# Fitting an antibody to a bacterial N-acetyltransferase

How do you grip a surface that mixes charged side chains, backbone hydrogen-bonding groups and greasy patches? Covering the greasy parts can pay, but burying a polar group without a partner has a cost. That was the problem this bacterial N-acetyltransferase posed for an antibody Fv.

Here was the target: MDIKEGHHRFYIERDGKDIAEITYRPLEDDRLVVDHTYVSEELRGQGIAEQLVKRIIDFARAEKKKIIPQCPYVKIKMERNKDYHDVLAD

And here was the starting binder: VH: EVQLVQSGAEVKKPGSSVKVSCKASGGSFRMDGFSWVRQAPGQGLEWMGGIIPLLGTANYAQKFQGRVTITADESTSTAYMELSSLRSEDTAVYYCARELHGNGPGFASWGQGTLVTVSS VL: NFMLTQPHSVSESPGKTVTISCTRSSGDSFGNYLYWYQQRPGSAPTTVIYRDDERSSGVPDRFSGSIDSSSNSASLTISGLKTEDEADYYCQSFDSSLRIRVFGGGTKLTVL

Predicted complex (target, then binder):
């Protein structure tokens, strides 16, 4: 599954429809608010949401940003994985 | 399968408070969103606020900021809405509505509604 | 923030098709956050459309949704109208800057 970069989101498209995405809102400082994840029912159980989290983690590292997780899935994944703590906002 | 069961109807005096409960079953209570939506007689739906239990803080519509408190109790899988300083125009049916995590900011299920009547 | 405007009422005969519009008031682009709810008299709302055109479980294929970004509007289309479709219909979206949910004013559908 190819994750595409959009305006304030990363997403997967199939047949012209968005079937998975993770969205964020940049703050005026070095922080990103990650507010929603969506995975279509047909993709659930395939680790797609985890791939989207990894992708936004990589984006935050490249942009020297910190993430405020306002999506419960992202919050749990970042708190449980010490490898992601370098980009977890205080 | 996913059900929301609300507390019963209430009759209140102006100036008092009301606290409505919403017991959730099924799904992931702490990861889902729980909103309160009211409907005055003959009127449309009005979003009051909501909470995601895992995140611990509620968001409120500006109109209700300062009068409404929304909380969640994970141990009982119950969301609450308390509206203070009641007026006659607060007479309405109050619904709880559930957003499933991973489905975006839309409601998948609704409670049966709780009629709150404010009269002198 | 923005408002969602719906016609107050629409009516149509059984077997016909009706379209209920939902128009966003501000100049911002219409996003993917558009939902439709059905409320029959005396009942709680039920969800009919997620995200553009995803139907909730148990919703008949004759219900469909669409979004037109160029006109900043969305539509709920009900084909093959049945008397049981007589209800109020509400659109709902999300204001990401204020993090609030916004409902349209509702549309009463009468099936004559």
């Amino acid at each position: 599954m190819d994750i595409k970069e959009g305006h304030h989101r990363f997403y997967i498209e199939r047949d012209g429809k968005d079937i998975a995405e993770i969205t964020y809102r940049p703050l005026e400082d070095d922080r990103l608010v990650v507010d929603h994840t969506y995975v279509s029912e047909e993709l659930r159980g395939q680790g797609i949401a985890e791939q989207l989290v990894k992708r936004i983690i990589d984006f935050a590292r490249a942009e020297k940003k910190k993430i405020i997780p306002q999506c419960p899935y992202v919050k749990i994944k970042m708190e449980r994985n010490k490898d992601y703590h370098d980009v977890l906002a205080d | 399968e996913v059900q929301l069961v609300q507390s019963g109807a209430e009759v209140k005096k102006p100036g008092s408070s009301v606290k409505v409960s919403c017991k959730a079953s099924g799904g992931s209570f702490r990861m889902d969103g729980f909103s309160w939506v009211r409907q005055a007689p003959g009127q449309g739906l009005e979003w009051m606020g909501g909470i995601i239990p895992l995140l611990g803080t509620a968001n409120y519509a500006q109109k209700f900021q300062g009068r409404v408190t929304i909380t969640a109790d994970e141990s009982t899988s119950t969301a609450y809405m308390e509206l203070s300083s009641l007026r006659s125009e607060d007479t309405a049916v109050y619904y709880c509505a559930r957003e499933l995590h991973g489905n975006g900011p839309g409601f998948a299920s609704w409670g049966q509604g709780t009629l709150v009547t404010v009269s002198s | 923030n923005f408002m969602l405007t719906q016609p107050h009422s629409v009516s149509e005969s059984p077997g016909k098709t009706v379209t209920i519009s939902c128009t966003r008031s501000s100049g911002d682009s219409f996003g993917n956050y558009l939902y439709w709810y059905q409320q029959r008299p005396g009942s709680a709302p039920t969800t009919v459309i997620y995200r553009d055109d995803e139907r909730s479980s148990g919703v008949p294929d004759r219900f469909s949704g669409s979004i037109d970004s160029s006109s900043n509007s969305a539509s709920l289309t009900i084909s093959g109208l049945k008397t049981e479709d007589e209800a109020d219909y509400y659109c709902q979206s999300f204001d990401s800057s204020l993090r609030i949910r916004v409902f349209g004013g509702g549309t009463k559908l009468t099936v004559l």

Every structure and binding effect I describe came from a prediction model, not a laboratory measurement. Numbering is sequential along each chain rather than by antibody convention. I label binder residues heavy-chain or light-chain; unlabelled residues are the target's.

## Heavy-chain G102->F and light-chain E54->F

At the start, heavy-chain G102 only grazed T37, Y38, V39 and R44, while light-chain E54 hydrogen-bonded to Y38. Swapping in two phenylalanines gave a far stronger predicted binder, which became the current lead.

Heavy-chain F102 nestled against T37, V39, R44, A49 and Y73, its backbone hydrogen-bonding to V39 and R44. Light-chain F54 rested on K17. Filling the space around the glycine probably helped, although the mutations arrived together.

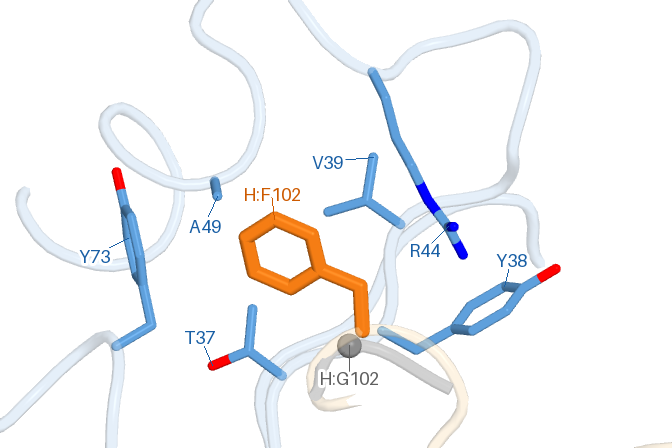
Heavy-chain G102->F among T37, V39, R44, A49 and Y73, with the old residue gray, the new orange and the target blue. In every panel, a dashed line is a polar contact in that particular model; some don't hold up in repeat predictions, and the text doesn't count them.

## Heavy-chain F102->R, light-chain Y50->R and S97->D

Heavy-chain F102 occupied that pocket, light-chain Y50 brushed Y38 and E41, and light-chain S97 touched R25. Applied to the current lead, these mutations disfavored predicted binding.

Heavy-chain R102 kept the backbone bonds but lost most packing and brought positive charge near R44, both plausible costs. The light-chain contacts changed little.

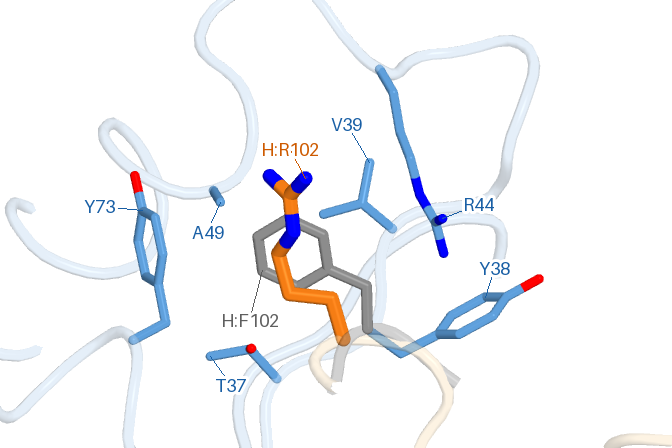
Heavy-chain F102->R near V39, R44 and Y73.

## Heavy-chain F102->G, light-chain F94->Y and S96->R

Besides the pocket phenylalanine, this variant replaced light-chain F94, which touched H36, and light-chain S96, whose backbone bonded to R25. The computed result was a loss against the current lead.

Light-chain R96 gained a salt bridge with D35, but light-chain Y94 found no steady contact, and the glycine retained only backbone bonds. Lost packing likely outweighed the new bridge.

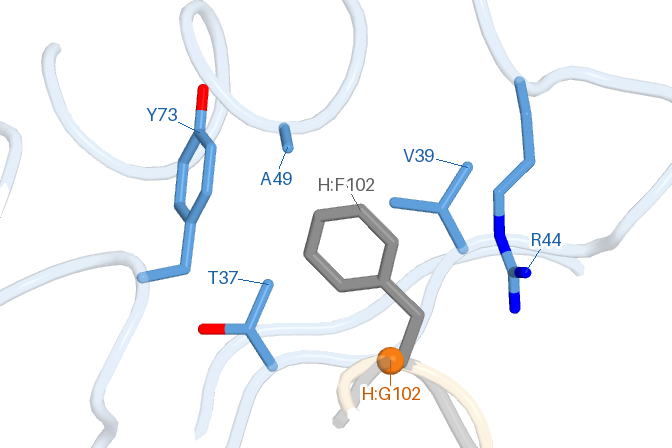
Heavy-chain F102->G near T37, A49 and Y73.

## Heavy-chain L55->F

This leucine lay against Q70 and K75. Carrying phenylalanine instead, the binder was predicted to attach about as firmly, so the current lead stayed.

The ring also reached C71 and P72, but touching more brought no evident benefit.

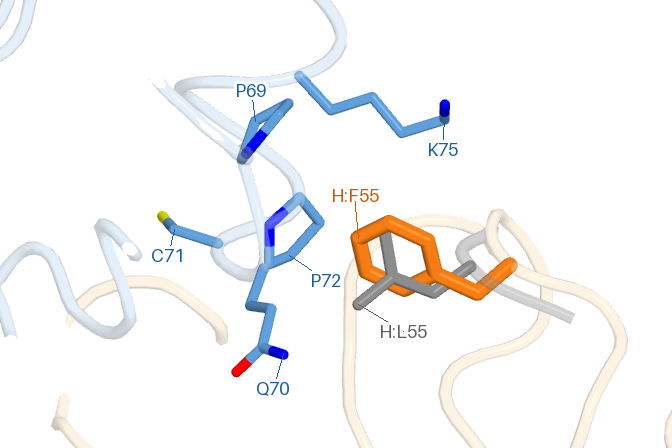
Heavy-chain L55->F beside Q70, C71, P72 and K75.

## Light-chain R51->Y

This arginine formed a salt bridge with E21 and leaned on Y38. The tyrosine variant's modelled binding was far weaker than the current lead's.

It could not be placed reliably on the target. Losing the bridge may have mattered in this sequence context, but that was only an inference.

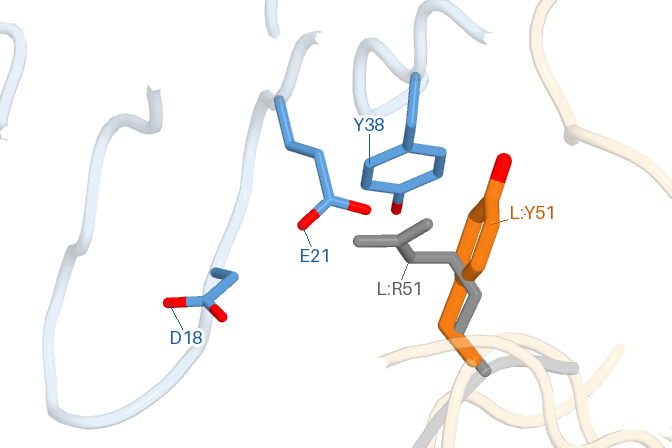
Light-chain R51->Y, overlaid on the earlier pose, near D18, E21 and Y38.

## Heavy-chain L54->V, F102->D and P105->Y

Heavy-chain L54 touched P72 and I76, heavy-chain F102 filled its pocket, and heavy-chain P105 met H36. With all three replaced, the binder fell far short of the current lead in predicted binding.

Valine and tyrosine kept those partners. Aspartate formed a salt bridge with R44 but surrendered the ring's packing, suggesting that charge pairing was a poor substitute.

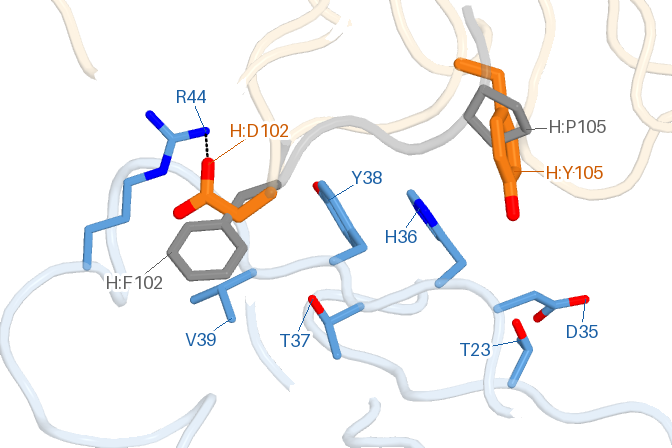
Heavy-chain F102->D and P105->Y near H36, V39 and R44.

## Heavy-chain H101->T and P105->Y

Heavy-chain H101 skimmed T37 and P72, while heavy-chain P105 sat against H36. Swapping in threonine and tyrosine left a weaker predicted binder than the current lead.

Threonine made no stable contact. Tyrosine still met H36, but light-chain F94 lost H36 and light-chain Y33 lost T23. Perhaps the larger ring disturbed its neighbors.

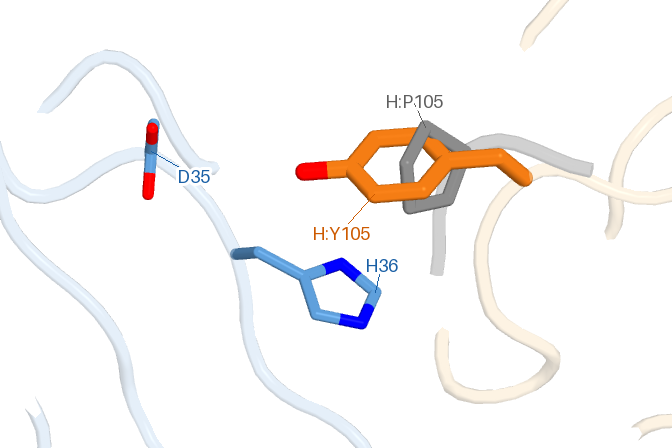
Heavy-chain P105->Y beside D35 and H36.

## Light-chain N32->R and Y50->F

Light-chain N32 hydrogen-bonded to D18 and E21; light-chain Y50 hardly reached Y38 and E41. Applied to the current lead, the pair disfavored modelled binding.

The phenylalanine remained peripheral. The new arginine paired with D18, but both it and light-chain R51 sat near R9, so repulsion may have outweighed that attraction.

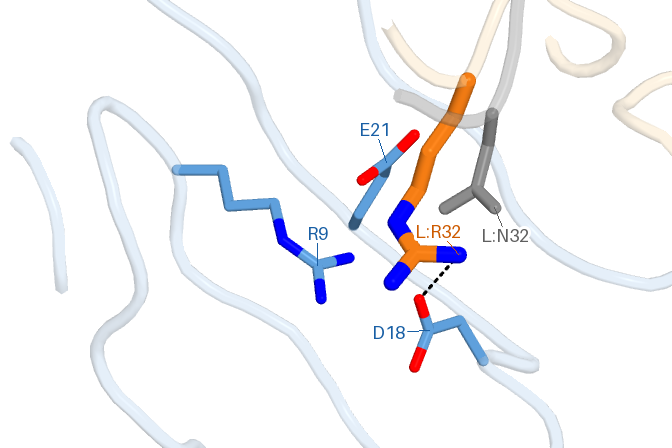
Light-chain N32->R near R9, D18 and E21.

## Heavy-chain F102->V

Here only the ring contacting T37, V39, R44, A49 and Y73 was replaced. The predicted result was a large loss relative to the current lead.

Valine kept the backbone bond to V39 but packed against R44 alone. This isolated the position's importance: being hydrophobic was apparently insufficient without the ring's reach.

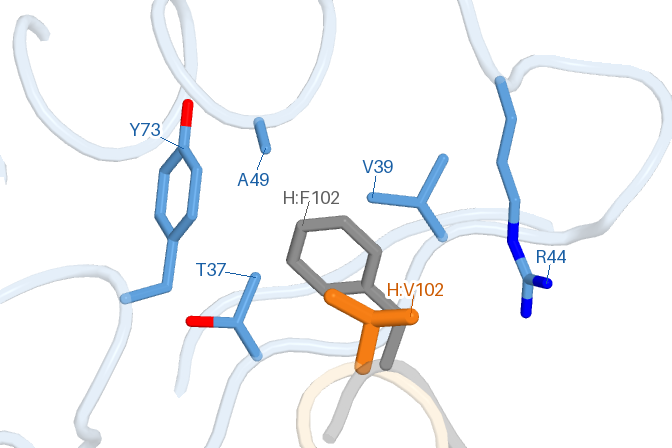
Heavy-chain F102->V among V39, R44, A49 and Y73.

## Heavy-chain F102->S and light-chain F94->D

The heavy-chain ring filled the pocket, and the light-chain ring rested on H36. Carrying serine and aspartate there, the binder was expected to attach far less firmly than the current lead.

No dependable binding arrangement emerged, so lost aromatic packing was only a plausible explanation.

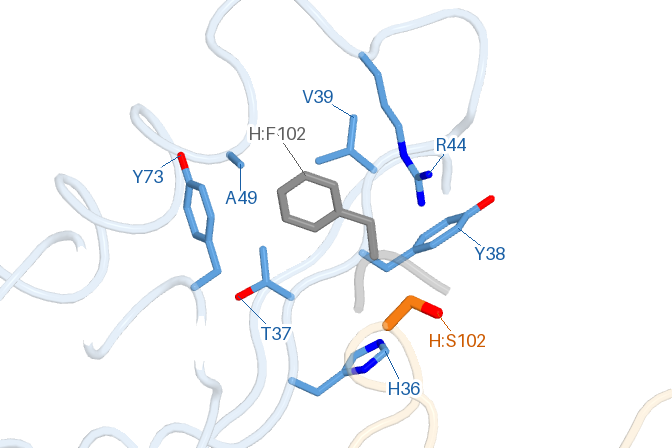
Heavy-chain F102->S with V39, R44 and Y73.

## Heavy-chain L54->M and light-chain N32->M

The leucine contacted P72 and I76, and the asparagine hydrogen-bonded to D18 and E21. The double-methionine variant's computed binding was far weaker than the current lead's.

Heavy-chain M54 kept its partners and added K75. Light-chain M32 covered both acids without hydrogen bonding, and light-chain R51 lost its bridge to E21. Leaving those charges unsatisfied probably hurt.

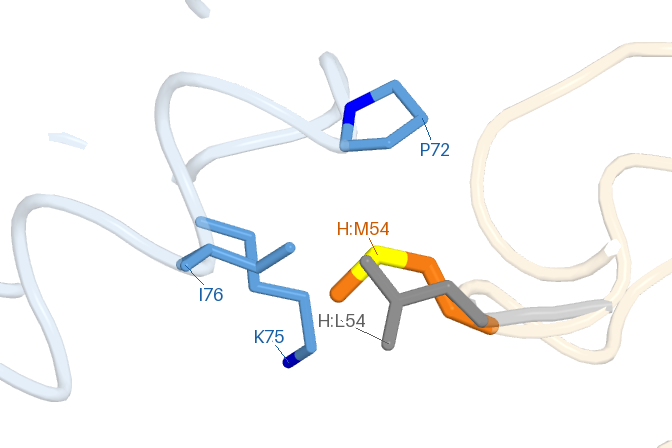
Heavy-chain L54->M beside P72, K75 and I76.

## Light-chain F54->L and S97->W

Light-chain F54 lay on K17, and light-chain S97 on R25. With leucine and tryptophan, the binder roughly matched the current lead in predicted binding, and neither mutation was kept.

Leucine merely brushed Y38, tryptophan stayed against R25, and heavy-chain F102 lost its backbone bond to V39. Both positions seemed tolerant, unless opposing effects cancelled.

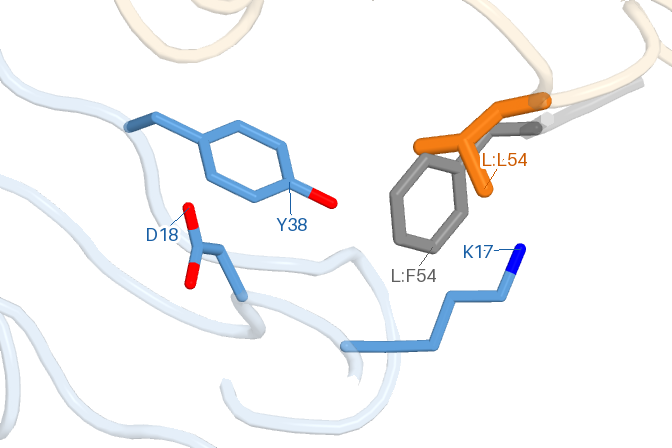
Light-chain F54->L near K17, D18 and Y38.

## Heavy-chain L55->F, light-chain R51->Y and F54->E

Heavy-chain L55 touched Q70 and K75, light-chain R51 engaged E21 and Y38, and light-chain F54 met K17. Swapping in all three mutations left a stronger predicted binder, which became the current lead.

Heavy-chain F55 added C71 and P72. Light-chain Y51 hydrogen-bonded to E21 and packed against it and Y38, while the restored light-chain E54 formed a salt bridge with K17.

Remember that, alone, the phenylalanine had looked neutral and the tyrosine very damaging. The nearby glutamate may have helped accommodate the tyrosine, but no single mutation could claim the gain.

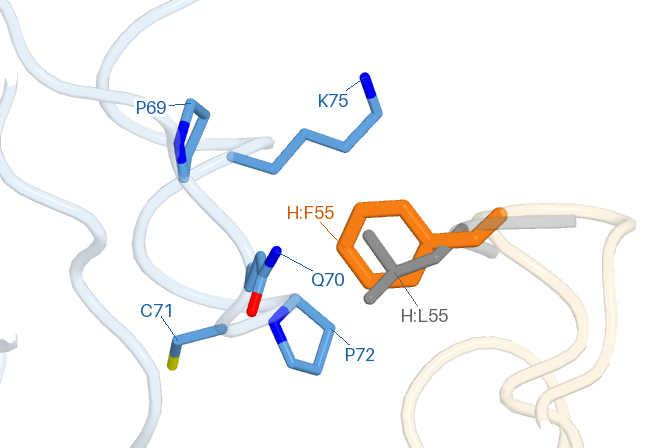
Heavy-chain L55->F beside Q70, C71, P72 and K75.

## Heavy-chain F102->G and N103->F

Heavy-chain F102 still filled the pocket, and heavy-chain N103 hydrogen-bonded to R44. Applied to the current lead, moving the ring one position along strongly disfavored predicted binding.

The binder shifted: glycine bonded to the backbone of Q70, and the relocated ring only grazed Q70 and P72. Apparently the ring's exact placement mattered.

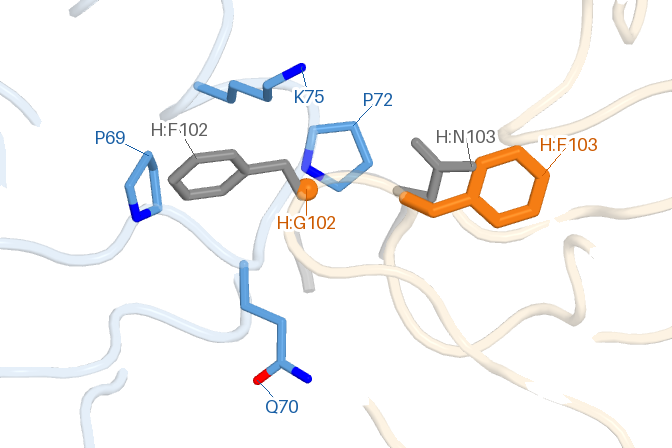
Heavy-chain F102->G and N103->F near Q70 and P72, with the old binder overlaid on the new pose.

## Light-chain D52->G

This aspartate had no lasting contact with the target. For the glycine variant, the computed result was a gain over the current lead, and the mutation was kept.

Glycine made no steady contact either, and light-chain S96 lost hydrogen bonds to R25 and D35. The contacts did not explain the improvement.

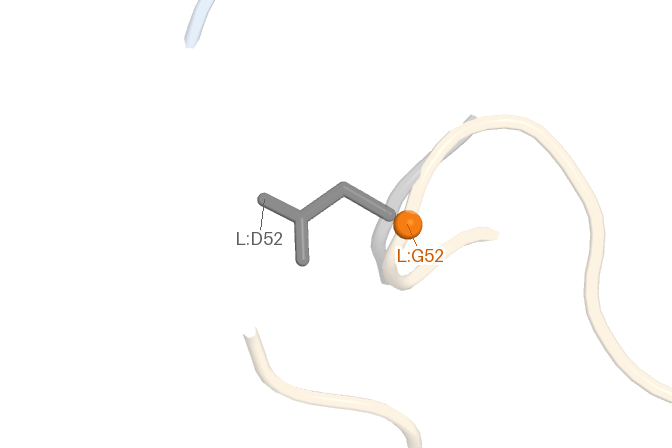
Light-chain D52->G, with no target residue close enough to draw.

## What this target wants

That last variant was the best overall, with far stronger predicted binding than the start. It carried heavy-chain L55->F and G102->F, plus light-chain R51->Y and D52->G.

Its sequence was: VH: EVQLVQSGAEVKKPGSSVKVSCKASGGSFRMDGFSWVRQAPGQGLEWMGGIIPLFGTANYAQKFQGRVTITADESTSTAYMELSSLRSEDTAVYYCARELHFNGPGFASWGQGTLVTVSS VL: NFMLTQPHSVSESPGKTVTISCTRSSGDSFGNYLYWYQQRPGSAPTTVIYYGDERSSGVPDRFSGSIDSSSNSASLTISGLKTEDEADYYCQSFDSSLRIRVFGGGTKLTVL

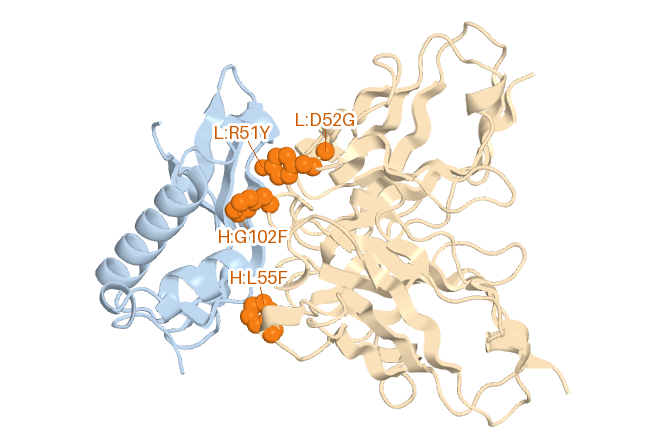
The final complex, with the target pale blue, the binder pale orange and side chains differing from the start as orange spheres.

So what should you take away? Above all, the predictions favored phenylalanine at heavy-chain 102, packed among T37, V39, R44, A49 and Y73. The favored interface also placed hydrophobic heavy-chain residues 31, 52, 54 and 55 around P72, with heavy-chain P105 and the aromatic light-chain Y33 and F94 against H36.

For the target's charges, the predictions favored polar partners: light-chain N32 for D18, and light-chain Y51 for E21 when accompanied by acidic light-chain D53 and E54 facing K17. They disfavored variants that put small or charged residues in the pocket, added positive charge near R9 or R44, or covered the acids without hydrogen bonds. And they favored judging mutations in context, because one that fared poorly alone belonged to the best combination.